Designing a nanobody against a bacterial mitomycin resistance protein

The target is a bacterial mitomycin resistance protein: MQLANVGPATAGDLLLLGIRSLSELRGRDAFELYDALCRKTRERHDPCVIDVFLALVDHANGAPERPWWTYTAERKRLTARRAAGKPRR

The starting nanobody, numbered sequentially along its chain: DVQLVESGGGLVQPGGSLRLSCAASESIPRNDQMAWYRQGPGEQRELVAVILTERFIFYADSVKGRFTISRDNAKNMVYLLMSNLRPEDTAVYYCNRPGDRPWGQGTQVTVSS

Predicted complex (target, then binder):
Amino acid sequence: MQLANVGPATAGDLLLLGIRSLSELRGRDAFELYDALCRKTRERHDPCVIDVFLALVDHANGAPERPWWTYTAERKRLTARRAAGKPRR
Amino acid sequence: DVQLVESGGGLVQPGGSLRLSCAASESIPRNDQMAWYRQGPGEQRELVAVILTERFIFYADSVKGRFTISRDNAKNMVYLLMSNLRPEDTAVYYCNRPGDRPWGQGTQVTVSS
Repeated sequence: MQLANVGPATAGDLLLLGIRSLSELRGRDAFELYDALCRKTRERHDPCVIDVFLALVDHANGAPERPWWTYTAERKRLTARRAAGKPRR
Repeated sequence: DVQLVESGGGLVQPGGSLRLSCAASESIPRNDQMAWYRQGPGEQRELVAVILTERFIFYADSVKGRFTISRDNAKNMVYLLMSNLRPEDTAVYYCNRPGDRPWGQGTQVTVSS
């Protein structure tokens, strides 16, 4: 079984953003991180990359590390709220 | 500050395995990314693998599926398990925090019949 680089994003993507530790993700916004990655690489990435960033930010803020796919529902809710102009609380 | 010492290299036949170790002289801050790099003869140093957490890792295309990076924060160790080694994996292997200086001495891996 090949274990390398599975999932929508990898630790290499954080290095592209200049992020070298989990603590640097505290208080960061997963959507801002996604937008920065797209700008840095000059391409649109799979929206599930946002799920990875949600998981990493949540973990950096103190939650246990969870698989990225457990954040898909939250990402979709946040996407809908951002489209409707409602801020996250 | 933190000194990183690589070990575990050696001469191995193609298809063989080795485990490299990276020992830190003092505690590495928990959750810093740690990386293995390598430099082959006459080549530039290249990134091989990066680990942030057990669930968040990166491998260069040339080694994925064959190499496994891991860390043991309690022992201040980082490892690189290399399997199915090929002659092109011959290099001095270095451990470091991405972007950090200076480099250690490295550990030589030679894959030859």

All structures and binding outcomes described here are computed predictions, with no affinity measurements behind them.

1. The first mutant changes F to Y at position 56, in the nanobody's CDR2. F56 rests in a largely nonpolar patch formed by the target's A9, T10, A11, L14, V52 and L56. Predicted affinity is far lower, and the starting design remains the current lead. The mutant has no reliable modelled pose, so its contacts are unknown. Tyrosine adds only a hydroxyl group, which suggests that the patch lacks either room for it or a partner to replace the water it would shed on burial.

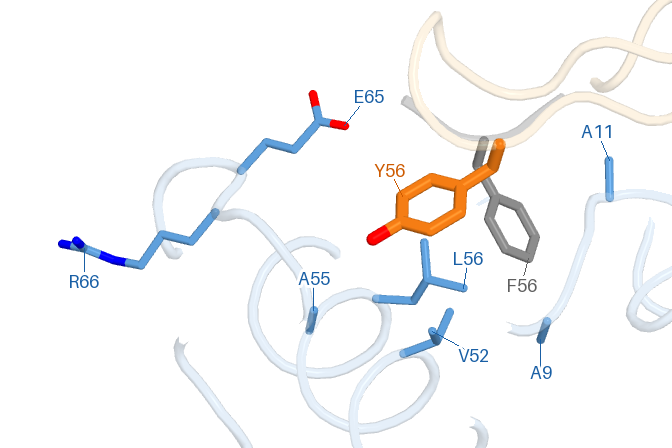
F to Y at position 56 near the target's A9, A11, V52, L56 and E65, with the old side chain gray, the new one orange and the target's residues blue. Here and below, any dashes link polar atoms that lie close in one sampled model; a bond that most other predictions lack is treated as absent in the text.

2. This mutant combines F to Q at position 56, I to F at position 57 and F to M at position 58, all in CDR2, with P to T at position 98 in CDR3. In the lead, F56 occupies its nonpolar patch, I57 grazes the target's N5, T10 and A11, and F58 lies against those residues and G12. P98 touches the target's L15 and hydrogen-bonds through its backbone to R20. The combination comes out far behind in the prediction and yields no dependable pose. A polar amide in place of the F56 ring is a plausible cause, but the changes cannot be judged separately.

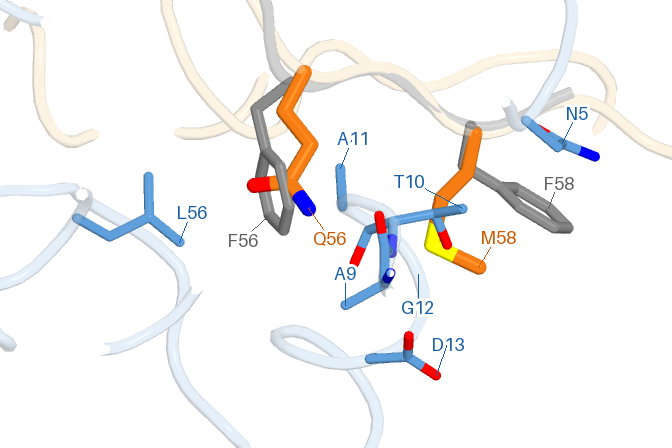
F to Q at position 56 and F to M at position 58, laid onto the earlier pose near the target's N5, A9, T10, A11, G12 and L56.

3. In CDR1, the change is D to L at position 32, where the aspartate only brushes the target's R20 and S21. It is expected to hurt, and the lead stays as it is. No convincing placement emerges for the mutant. The faint contacts of D32 do not explain the loss, although an effect on the loop's shape is possible.

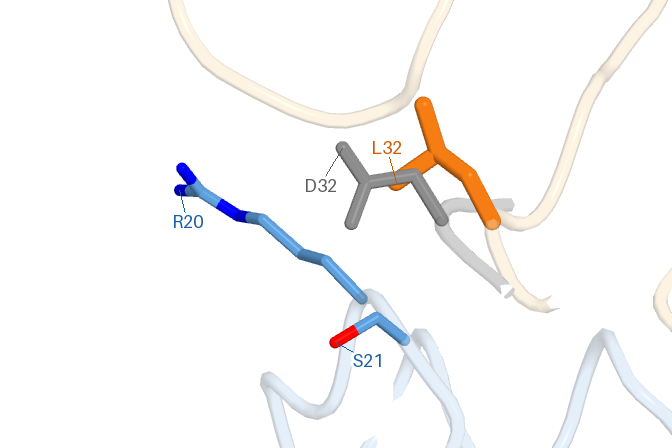
D to L at position 32, beside the target's R20 and S21.

4. The next mutant carries N to L at position 31, T to K at position 53, F to L at position 58 and P to D at position 98. N31, in CDR1, touches the target's L22 and shares a backbone hydrogen bond with it, while T53, in CDR2, touches and hydrogen-bonds to the target's E65. F58 covers the target's N5 and T10 to G12, and P98 meets L15 and R20. The set is predicted to be strongly deleterious and is dropped. Its pose is too uncertain to read. Lysine near E65 and aspartate near R20 look complementary on paper, but any benefit they bring fails to offset the damage, whose source is unresolved.

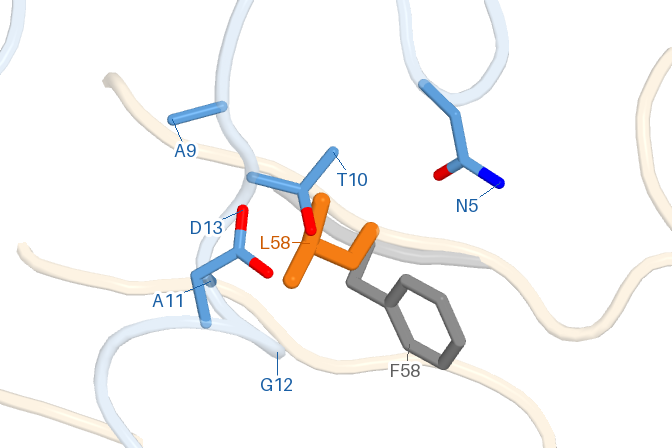
F to L at position 58, laid onto the earlier pose near the target's N5, T10, A11 and G12.

5. Here the sole change is N to I at position 31, the residue that lies against the target's L22 and pairs with its backbone. The mutant falls far behind the current lead in the prediction, with no trustworthy pose. A neighboring leucine evidently does not ensure that a hydrophobic side chain will fit. Isoleucine branches close to the main chain and may disturb the backbone pairing, or the site may need a polar group.

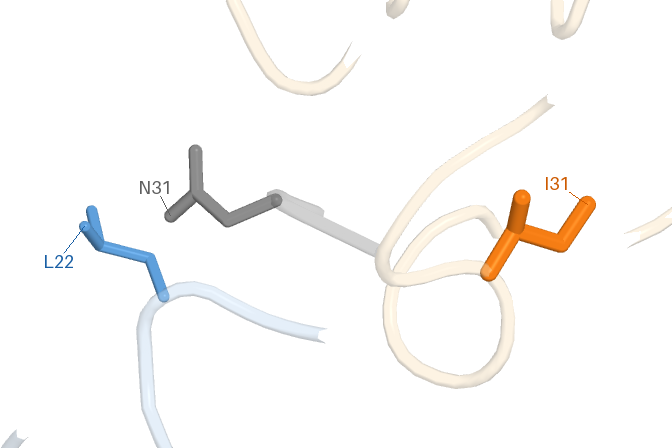
N to I at position 31, laid onto the earlier pose beside the target's L22.

6. This mutant changes Q to L at position 33, in CDR1. Q33 hydrogen-bonds to the backbone of the target's A11, lies against L15 and R20, and makes a backbone-to-backbone hydrogen bond with R20. The modelled interface improves, and the mutant becomes the current lead. L33 keeps the packing and the backbone bond to R20 but gives up the bond to A11. Elsewhere, the binder's F58 loses touch with the target's N5, and its framework residue K64 with A4. A nonpolar side chain probably suits the surface around the target's L15 well enough to outweigh these losses.

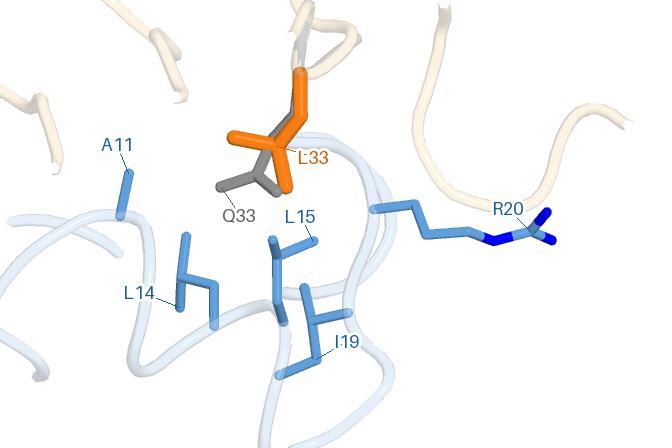
Q to L at position 33, among the target's A11, L14, L15, I19 and R20.

7. In CDR3, the change is D to E at position 100, a residue with no persistent contact with the target in this lead. It is predicted to be neutral and is not kept. E100 makes no lasting contact either, so retaining the charge and lengthening the side chain appears to matter little.

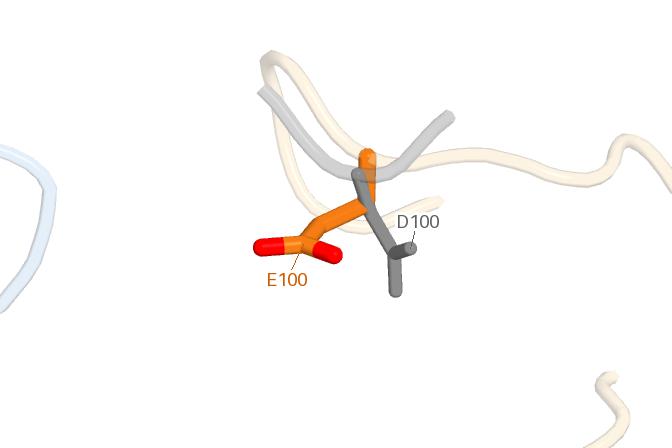
D to E at position 100, with no target residue close enough to be drawn.

8. This mutant pairs I to T at position 57 with P to G at position 98. I57 skims the target's N5, T10 and A11, and P98 rests on L15. Predicted affinity is higher, and both changes pass into the current lead. T57 forms a backbone-to-backbone hydrogen bond with the target's A11, G98 lightly touches L15 and R20, and the binder's K64 regains its contact with A4. Because the new bond involves the main chain, threonine may act by letting CDR2 settle closer, while glycine may free CDR3 to adjust. Neither change is tested alone, so the credit is shared.

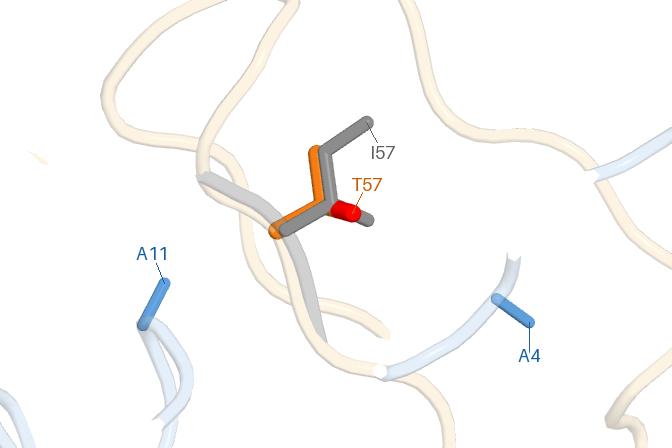
I to T at position 57, near the target's A4 and A11.

9. The next change is L to Y at position 33. In the current lead, L33 nestles against the target's L14, L15 and R20 and keeps its backbone bond to R20. The mutant is expected to bind far more weakly and is set aside. It cannot be placed on the target with confidence. Since both glutamine and leucine are accommodated here, the likely obstacle is the bulk of the rigid aromatic ring rather than polarity alone.

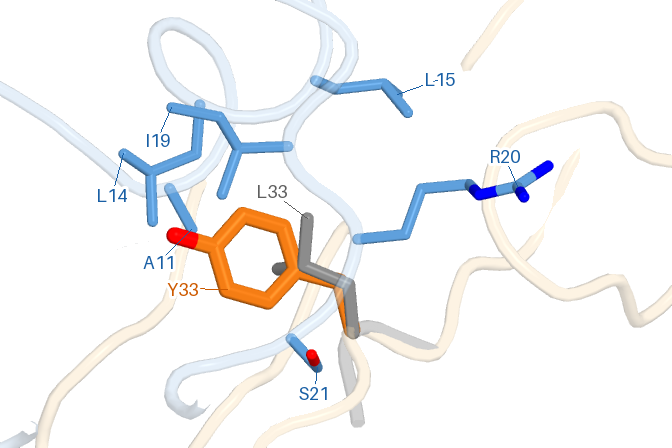
L to Y at position 33, laid onto the earlier pose near the target's A11, L14, L15 and R20.

10. D to E at position 100 returns in a different setting, for D100 now forms a salt bridge with the target's R20. Predicted affinity is essentially unchanged, and the lead keeps its aspartate. E100 preserves the salt bridge and also lies against R20. The long, flexible arginine can presumably meet a carboxylate on either length of side chain.

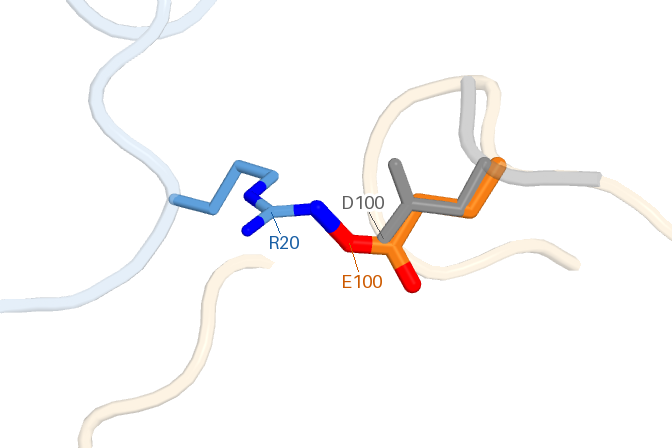
D to E at position 100, beside the target's R20.

11. This mutant changes F to T at position 58, where the ring spans the target's N5, T10, A11 and G12. The modelled interface deteriorates sharply, and F58 is retained. T58 still touches T10 and hydrogen-bonds to the backbone of A11 and G12. Its neighbors in the binder lose contacts, however: T57 no longer pairs with the target's A11, and Y59 loses both its packing on A4 and its backbone bond to N5. The broad ring seems to seat this whole stretch of CDR2, a role that new hydrogen bonds from a small side chain do not replace.

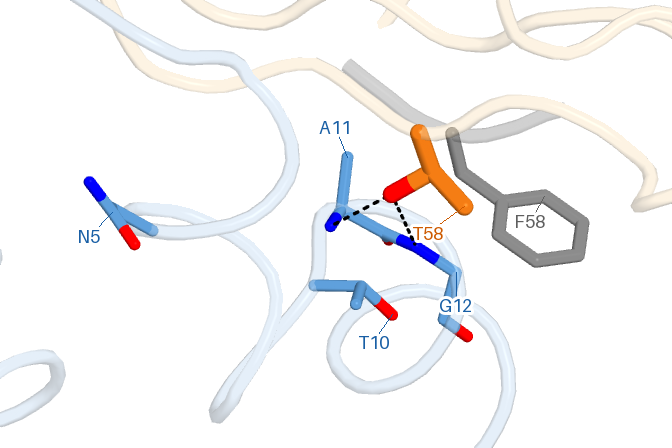
F to T at position 58, against the target's N5, T10, A11 and G12.

12. The changes here are T to L at position 53 and D to S at position 100. T53 hydrogen-bonds to the target's E65, and D100 has its salt bridge with R20. Together they are expected to hurt badly, and neither is kept. L53 lies against the target's L22 and H59 instead of E65, while S100 keeps only a hydrogen bond to R20. The binder's R30 gains a salt bridge with E65, and its N31 and D32 gain hydrogen bonds to the target's S21. In exchange, the binder's L52 leaves S21 and its Y59 leaves A4 and N5. The nanobody appears to shift as its polar anchors are removed or weakened, though either change could be responsible.

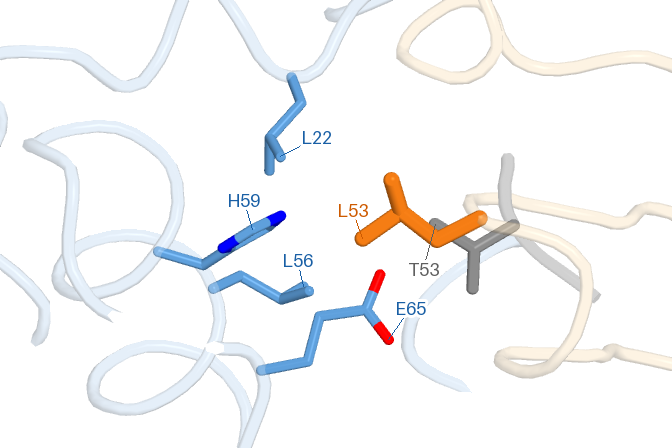
T to L at position 53, near the target's L22, L56, H59 and E65.

13. This mutant joins N to E at position 31 and D to W at position 32 in CDR1 with R to Q at position 97 and D to E at position 100 in CDR3. N31 pairs with the target's L22, D32 brushes R20 and S21, R97 grazes R20, and D100 forms a salt bridge with it. The combination comes out ahead in the prediction and becomes the current lead. E31 keeps the L22 contacts and adds hydrogen bonds to the side chain and backbone of the target's S23. Q97 lies against the target's R20 and bonds to its backbone, E100 maintains the salt bridge, and W32 makes only glancing contact. The binder's L52 loses touch with S21. The new hydrogen bonds and the removal of a positive charge near R20 could each contribute, whereas E100 alone was neutral earlier.

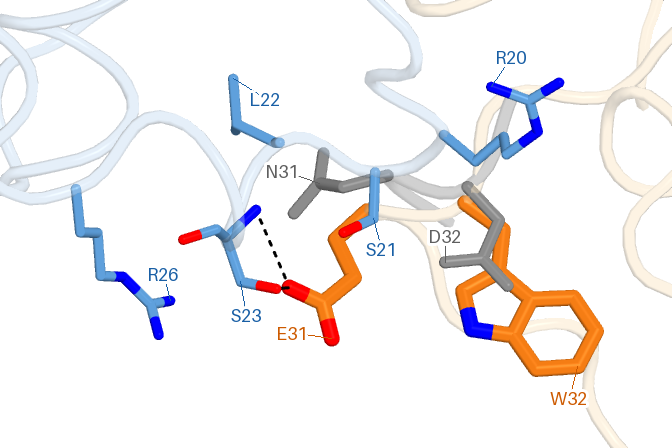
N to E at position 31 and D to W at position 32, near the target's R20, S21, L22, S23 and R26.

14. The next change is E to Q at position 31, replacing the glutamate that touches the target's L22 and hydrogen-bonds to S23. Predicted affinity drops steeply, so E31 stays. Q31 preserves the L22 contacts but loses the bonds to S23. The binder's L33 picks up contacts with the target's A11 and S21, while its R55 and F58 part from E65 and N5, respectively. As the two side chains are nearly the same size, the result points to the carboxylate, a strong hydrogen-bond acceptor that may also be drawn to the target's nearby R26.

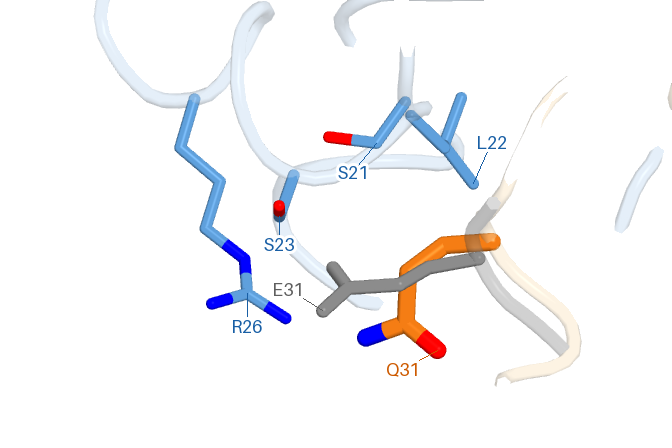
E to Q at position 31, near the target's S21, L22, S23 and R26.

15. In CDR2, the change is E to Q at position 54, which makes only slight contact with the target's Q2. It is predicted to be beneficial and is carried into the current lead. Q54 is just as loosely engaged with Q2, so direct contacts do not account for the gain. Removing a negative charge from the loop that faces the target's E65 may ease longer-range repulsion.

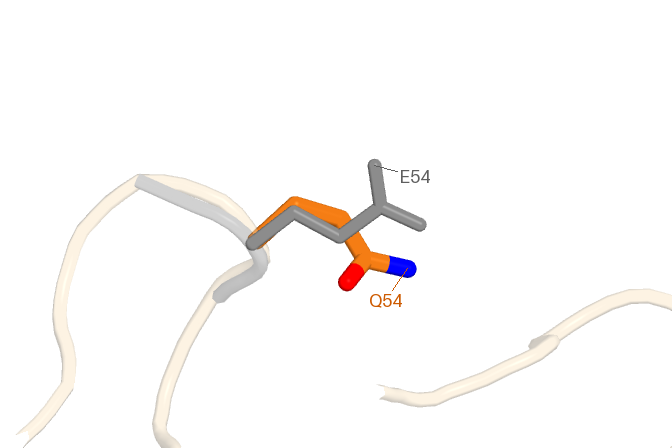
E to Q at position 54, with no target residue close enough to be drawn.

16. This mutant combines E to T at position 31 with G to Y at position 98. In the current lead, E31 pairs with the backbone of the target's L22 and forms a salt bridge with R26, while the backbone of G98 hydrogen-bonds to R20. The pair comes out far behind in the prediction, and the lead stands. No reliable pose is found. Losing the carboxylate fits the result for Q31, but a bulky tyrosine in place of glycine could also crowd CDR3.

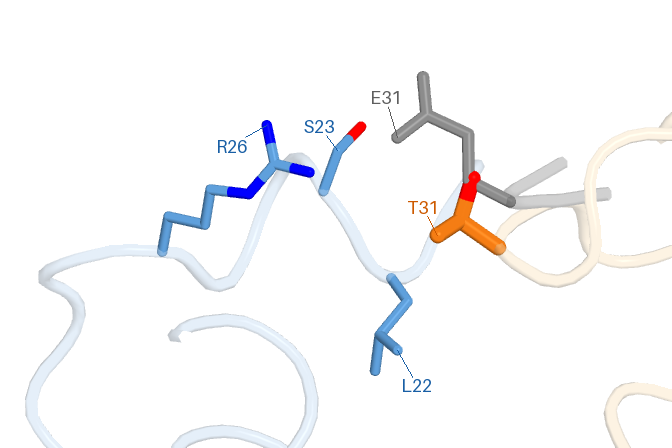
E to T at position 31, near the target's L22, S23 and R26.

The best design overall is mutant 15, which carries E31, W32, L33, Q54, T57, Q97, G98 and E100. It comes out far ahead of the starting nanobody in the prediction, and its interface is modelled with confidence.

Its sequence is: DVQLVESGGGLVQPGGSLRLSCAASESIPREWLMAWYRQGPGEQRELVAVILTQRFTFYADSVKGRFTISRDNAKNMVYLLMSNLRPEDTAVYYCNQGGERPWGQGTQVTVSS

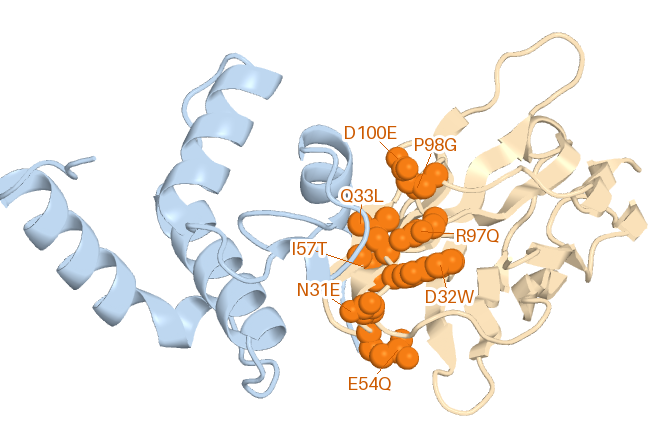
The final complex, with the target pale blue, the binder pale orange and the side chains that differ from the start shown as orange spheres.

The predictions favor a binder with a closely fitted nonpolar center. Phenylalanine suits position 56, in the patch around the target's A11, L14, V52 and L56, and position 58, across N5 and T10 to G12. Leucine at position 33 fits against the target's L14 and L15, with the binder's L47 and V50 also covering L15. Backbone hydrogen bonds run from binder positions 31, 33, 57 and 59 to the target's L22, R20, A11 and N5, respectively.

Around this center, the predictions favor matched polar groups, most clearly glutamate at position 31 facing the target's S23 and R26. Either acidic residue serves at position 100 opposite R20, and glutamine is preferred to glutamate at position 54. T53 bonding to the target's E65, along with T57, Q97 and G98, belongs to the favored arrangement, though the evidence for each comes from combined changes. The predictions argue against tyrosine at positions 33 or 56, threonine in place of the ring at 58, leucine at 32, and isoleucine or glutamine at 31.